# Nanobody mutations at the interface with Nodulation protein L

Target, Nodulation protein L: MDILERMRRGELIRLDDPEYPVIEELITRAFRITGELNAGYHDAAETRAVMSELTGELIDETTWIVPPFYTDFGRFTRFGRNAFMNCGCTFMDRGGITIGDGVLIGPGVKLITENHAEEPELRRHVYGRPIVIGRKAWIGAGATVLPGVTVGENAIVAAGAVVTGDVPANAIVGGVPARVIRNIRQ

Starting nanobody: EVQLVESGGGVVQPGGSLRLSCAASGFTFSNQVMYWYRQAAGIERELIASILKEIIIAYVDSVKGRFTISRDNSENTMYLQMNSLRAEDTGLYYCASSVKSSSGSYPDKKYWGQGTLVTVSS

Structure prediction before any mutation:
Amino acid sequence: MDILERMRRGELIRLDDPEYPVIEELITRAFRITGELNAGYHDAAETRAVMSELTGELIDETTWIVPPFYTDFGRFTRFGRNAFMNCGCTFMDRGGITIGDGVLIGPGVKLITENHAEEPELRRHVYGRPIVIGRKAWIGAGATVLPGVTVGENAIVAAGAVVTGDVPANAIVGGVPARVIRNIRQ
Amino acid sequence: EVQLVESGGGVVQPGGSLRLSCAASGFTFSNQVMYWYRQAAGIERELIASILKEIIIAYVDSVKGRFTISRDNSENTMYLQMNSLRAEDTGLYYCASSVKSSSGSYPDKKYWGQGTLVTVSS
């Protein structure tokens, strides 16, 4: 099983893994591509073309992404249809990020799938846990979503929230750490 | 006036190859994102490849490793090299080009060719 598949499964990836240079090359590739994306002006079609190269999958024409965008990988990010992502977002996606159809992502949102090991003797090594943003969810400006979180369908994450656990469908959450405030109106 | 004209379609057996061309006029070709779409009977058009400049390229999974998009900016022409063709590749192939939205709204306005038919059958 290659290192990318081990990483996708959430194994702890050691810095001294013999295959680790594969990860380093892809990180460097991501920095090069996001460097181009974030330089100067790109229209929506140009932005989708660059983002499609970054992720390795064609992004639907109904999905709109506003640069700047930051990542150290990009290859494990997937966007659904009719999604919108505002400027200044960071996806640390080595654990996998799935953005559902119709999702709205406010400016400055951080989706972080990557952890260092909790044990001090292993601290330098990295593992990922996936983030899934359910269809039609709305992630408010400046929110941070931590590794392994599923944000349920139609849920709203209030601006500035730090989401440390799963968000139920149709819930509004807020705060640091985020807690359920109420359900959406339907 | 923007014009896109596809050529190179035809009938080919499974495992065969075809090279499609898209001749473009009426706009600054080198600066635009160019696309290939295909449409099988009874199905919506599917985006299969995009290219920005000569090097920013993406494909749908079903054609990766078999199809190669390229462009020649000196001839205002985009190409699709189609290898290892399968029956499910049968359809009408369109080139398209995005034009910047005057209002900043999306989806971007696209210009389309008339299409060239590819038939993969024994």

Every structure and outcome here was a computed prediction of the interface, and none was measured in a lab.

## CDR1, CDR2 and the target's helical face

Step 1 made L52→Y and A58→I in the nanobody's CDR2 (numbering is sequential along each chain). L52 had packed against target E46 and A49, and A58 against target S52 and L58. In the modelled complex, the variant bound far less favorably than the starting design, which remained the running best. It had no reliable pose, perhaps because one or both larger side chains crowded the helix.

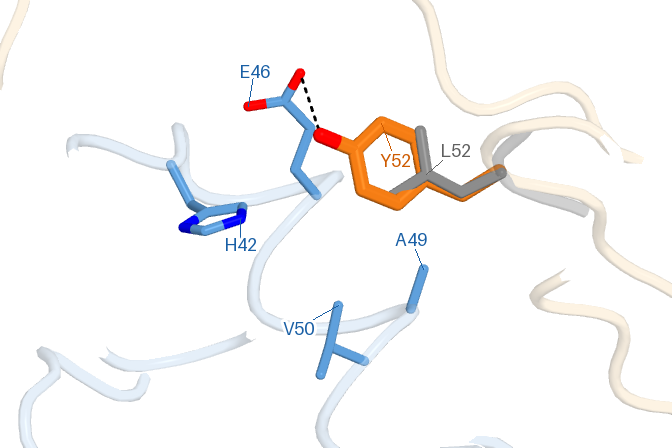
L52→Y, with the old side chain gray, the new one orange, and target H42, E46, A49 and V50 blue. Only one of the repeated predictions is pictured each time, with dashes for its possible hydrogen bonds; only those that persist from model to model count as bonds in the text.

Step 2 paired V33→I in CDR1 with Y59→T in CDR2. V33 had rested on target A45, E46 and A49, while Y59 grazed target L58. The change sharply decreased predicted affinity. The nanobody could not be placed confidently. Isoleucine may have overfilled a snug site, or threonine may have supported CDR2 less well.

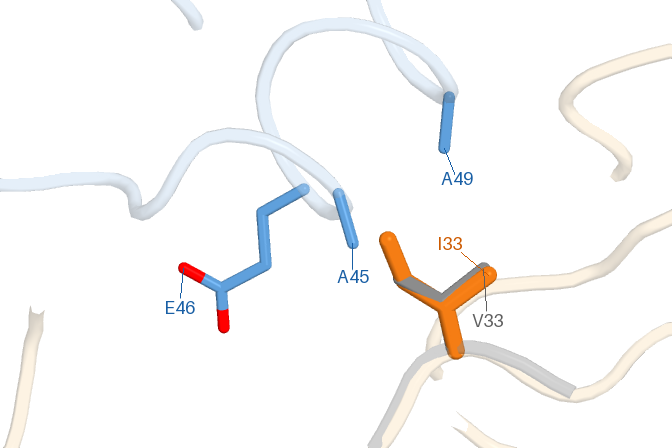
V33→I, laid onto the earlier pose, beside target A45, E46 and A49.

Step 3 combined Y35→N in CDR1 with G104→M in CDR3, whose old residues had brushed target A45 and W64, respectively. The variant was predicted to bind far worse. No dependable contacts emerged to explain this, though the ring of Y35 may have braced the nanobody's own loops.

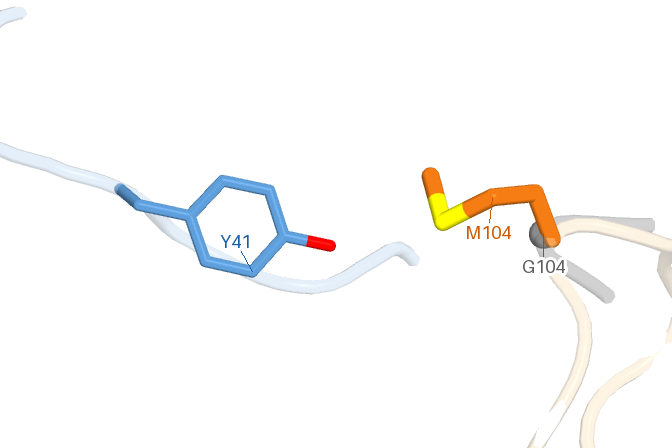
G104→M, shown with target Y41.

Step 4 made Y59→L and G104→V, replacing residues in light contact with target L58 and W64, respectively. Of the two designs, the running best was by far the better predicted binder. The variant's pose was uncertain, and such slight original contacts did not explain the loss.

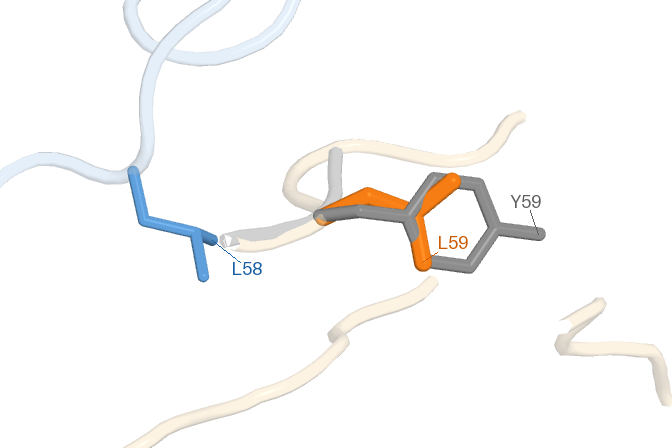
Y59→L, superimposed on the earlier pose, near target L58.

Step 5 joined L52→N with P107→A in CDR3. L52 had lain against target E46 and A49, whereas P107 had no steady partner. The computed interface was far worse than that of the running best. No clear binding mode remained, possibly because polar asparagine replaced leucine's nonpolar packing or because alanine loosened CDR3.

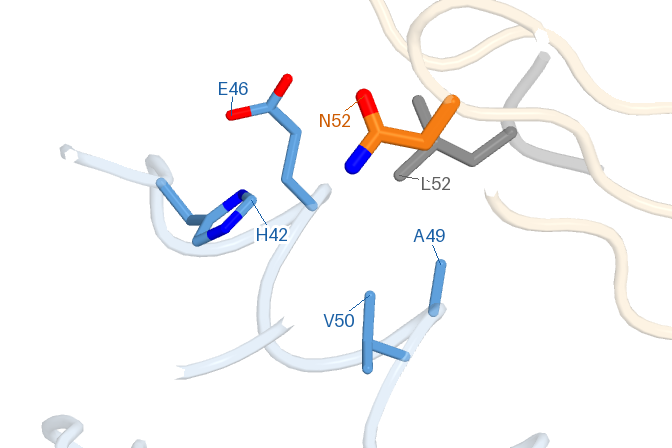
L52→N among target H42, E46, A49 and V50.

Step 6 introduced V33→Q and K53→Q. V33 had packed against target A45, E46 and A49, and K53 in CDR2 had formed a salt bridge with target E36. The variant was predicted to bind much less favorably than the running best. Its placement was unreliable. Either the lost charge or a longer, polar side chain at position 33 could have been responsible.

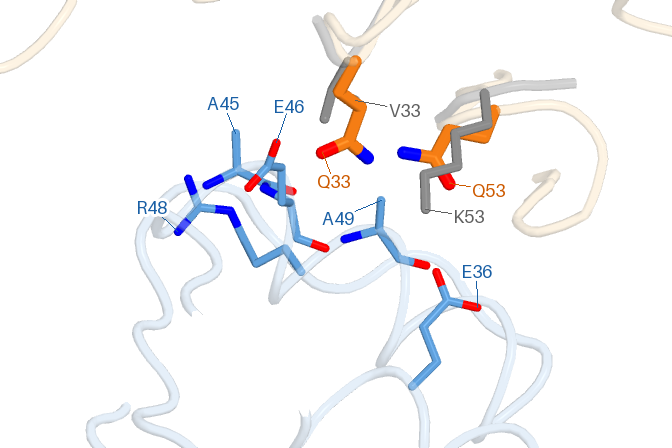
V33→Q and K53→Q, overlaid on the earlier pose, with target E36, A45, E46, R48 and A49.

Step 7 made L52→R and P107→K. Of the old residues, only L52 had steady partners, target E46 and A49. The change greatly lowered expected affinity, and the pose was unresolved. Tyrosine, asparagine and arginine had all fared badly at position 52, suggesting a preference for a medium-sized aliphatic side chain, although none was tested alone.

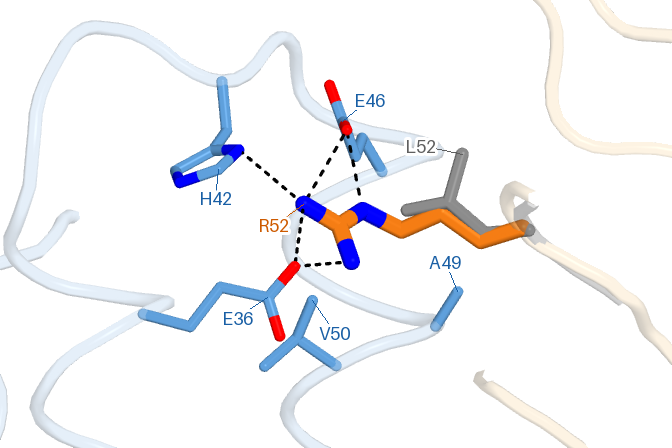
L52→R with target E36, H42, E46, A49 and V50.

## CDR3 and the strand at target W64

Step 8 combined Y59→N with Y106→L in CDR3. Y59 had skimmed target L58, and Y106 had packed against target W64. The variant was modelled as binding far worse, with no trustworthy pose. Every replacement of Y59 had accompanied a large loss, hinting at a structural role, but the mutation at position 106 could also have mattered.

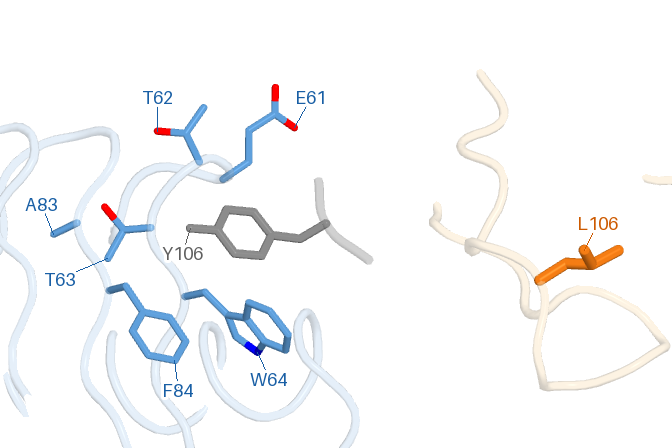
Y106→L, laid onto the earlier pose, near target E61, T62, T63 and W64.

Step 9 made the single mutation G104→W, where glycine had only grazed target W64. Between the running best and the variant, the better predicted binder was the variant. W104 packed against target W64, and the nanobody's P107 gained a contact with target E61. The indole probably supplied packing surface that glycine lacked. This variant became the running best.

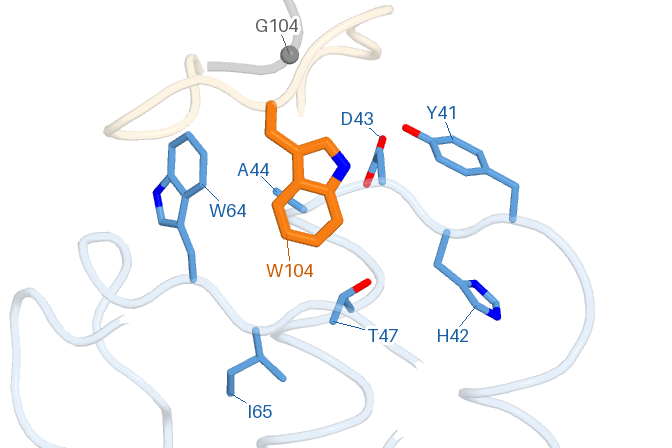
G104→W among target Y41, D43, A44, T47, W64 and I65.

Step 10 paired S50→K in CDR2 with Y106→F. S50 had lightly touched target L58. In the running best, Y106 packed against target T62 and W64 and hydrogen-bonded to target N82. The predicted interface was much poorer, and no firm pose emerged. Lysine may have been too long for its site, and phenylalanine lacked tyrosine's hydrogen-bonding hydroxyl.

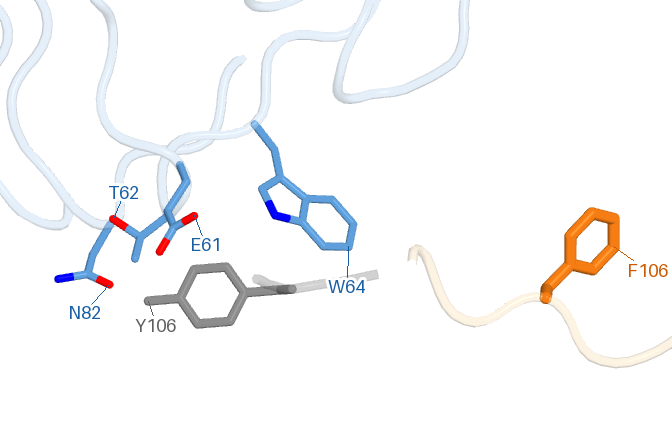
Y106→F, superimposed on the earlier pose, with target E61, T62, W64 and N82.

Step 11 made Y35→R and S105→G, at residues with marginal contacts to target A45 and W64, respectively. In the computed complex, the variant bound far less favorably than the running best. It found no convincing placement. Burying a charge at position 35 or making CDR3 more flexible might have caused this.

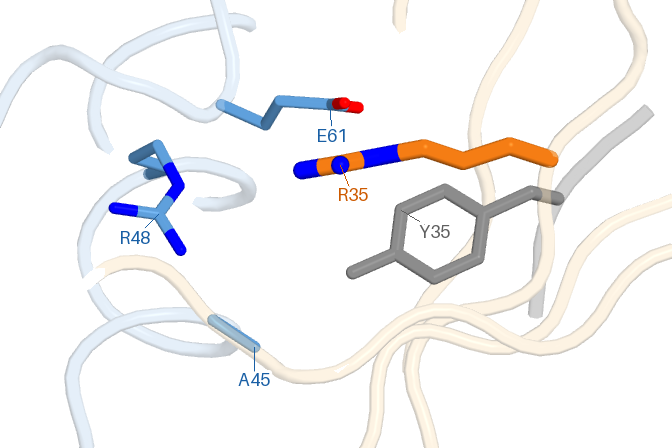
Y35→R beside target A45, R48 and E61.

Step 12 introduced W104→P and Y106→P. Both aromatic residues had packed against target W64, and Y106 had also contacted target T62 and N82. The change increased predicted affinity, and both prolines were carried forward. P104 packed against target W64 and made a backbone hydrogen bond to it. P106 kept the packing against target T62 and W64 without the bond to target N82, and S105 settled against the same tryptophan. The prolines may have held CDR3 in a shape that suited the strand, though neither could be credited alone.

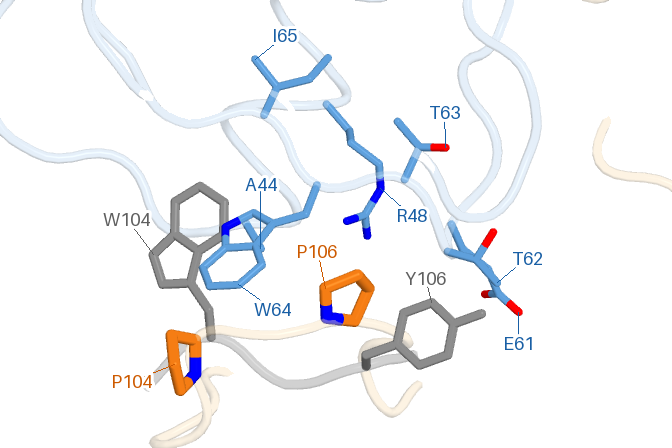
W104→P and Y106→P with target A44, R48, E61, T62 and W64.

## CDR3 and the lighter contacts along the helix

Step 13 combined Y35→F with P107→D. Y35 had brushed target A45, and P107 had no steady partner in the running best. The variant was expected to bind worse. Neither new residue made a steady contact, S105 lost its packing against target W64, and P106 lost target T62. The nanobody's D108 also came near the like-charged target E61. Replacing proline with aspartate may have shifted the loop beside this acidic patch, although the missing hydroxyl at position 35 could have contributed.

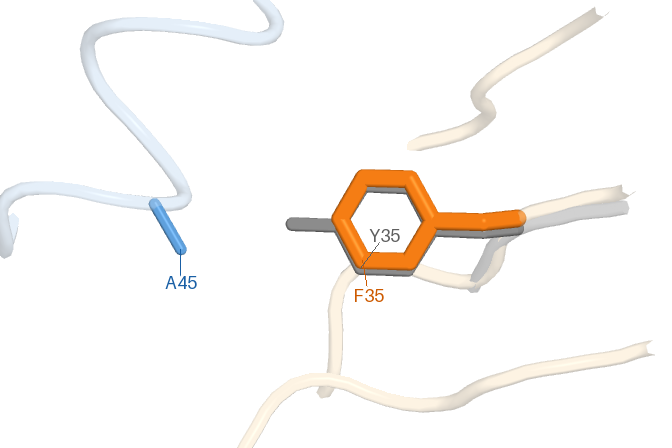
Y35→F next to target A45.

Step 14 made I55→T in CDR2 and S105→R in CDR3. I55 had just reached target E53, and S105 had rested on target W64. Of the two designs, the prediction favored the variant, which became the running best. T55 and R105 kept those same contacts, so the contacts did not explain the gain. Arginine may have covered the indole better or complemented the acidic surface, but its effect was not separated from threonine's.

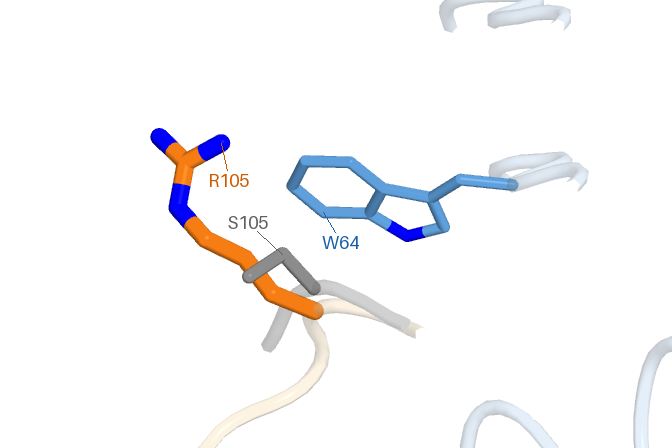
S105→R beside target W64.

Step 15 made S98→V alone, at a CDR3 serine that had grazed target A45. The modelled interface was worse than that of the running best. V98 packed against target A45, but P104 lost its backbone hydrogen bond to target W64. The branched side chain probably displaced the loop, costing more than its new contact provided.

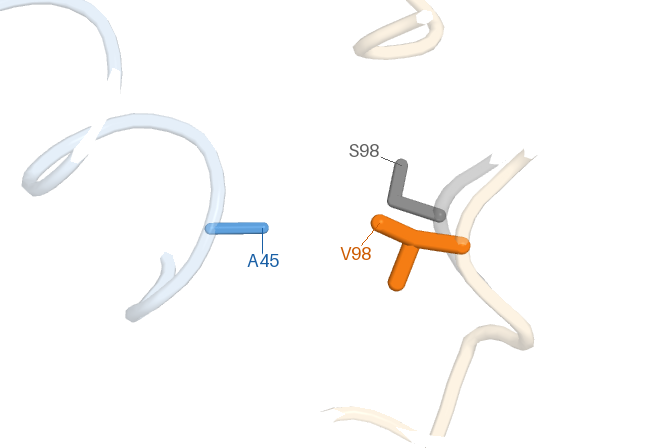
S98→V next to target A45.

Step 16 paired S101→D with P106→F in CDR3. S101 had no consistent partner, while P106 had packed against target T62 and W64. The variant was predicted to bind less favorably than the running best. D101 made a backbone hydrogen bond to target D43 but brought their negative charges close. F106 only brushed target E61, and P104 lost its hydrogen bond to target W64. Repulsion, poorer packing or both plausibly explained the loss.

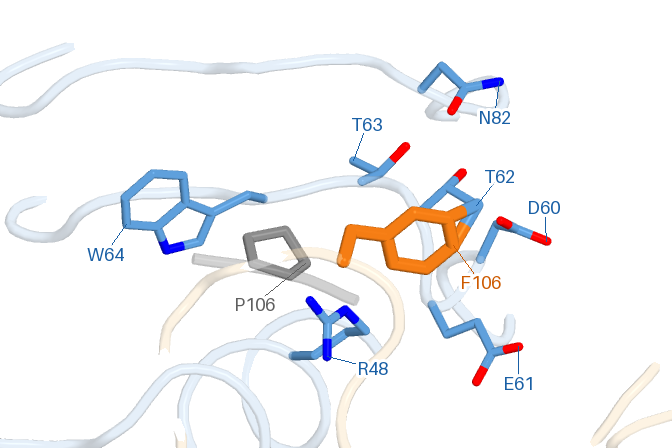
P106→F among target R48, E61, T62, W64 and N82.

## The whole interface

The best design overall came from step 14. It carried I55→T, G104→P, S105→R and Y106→P relative to the start, and was predicted to bind far better, with a confidently modelled interface.

Final nanobody: EVQLVESGGGVVQPGGSLRLSCAASGFTFSNQVMYWYRQAAGIERELIASILKETIIAYVDSVKGRFTISRDNSENTMYLQMNSLRAEDTGLYYCASSVKSSSPRPPDKKYWGQGTLVTVSS

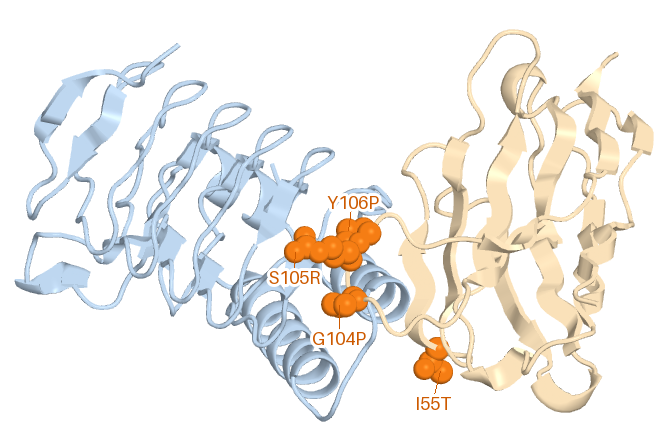
The final complex, with the target pale blue, the nanobody pale orange and the side chains that differ from the start as orange spheres.

The predictions favored compact nonpolar side chains along the target's helix and neighboring L58, supplied by the nanobody's V33, L47, L52, I56 and A58. Complementary charges surrounded them: K53 paired with target E36, K100 with target D43 and E46, D108 with target R48, and K110 with target E61. The nanobody's K64 hydrogen-bonded to the backbone of target G56. At target W64, the favored arrangement was close packing by P104, R105 and P106, with a backbone hydrogen bond from P104.

The predictions disfavored valine at nanobody position 98 and variants that lost that backbone bond. They also disfavored variants with larger or more polar residues at positions 33 and 52, replacements of Y35 or Y59, or extra aspartates in CDR3, although those mutations were only tested in pairs.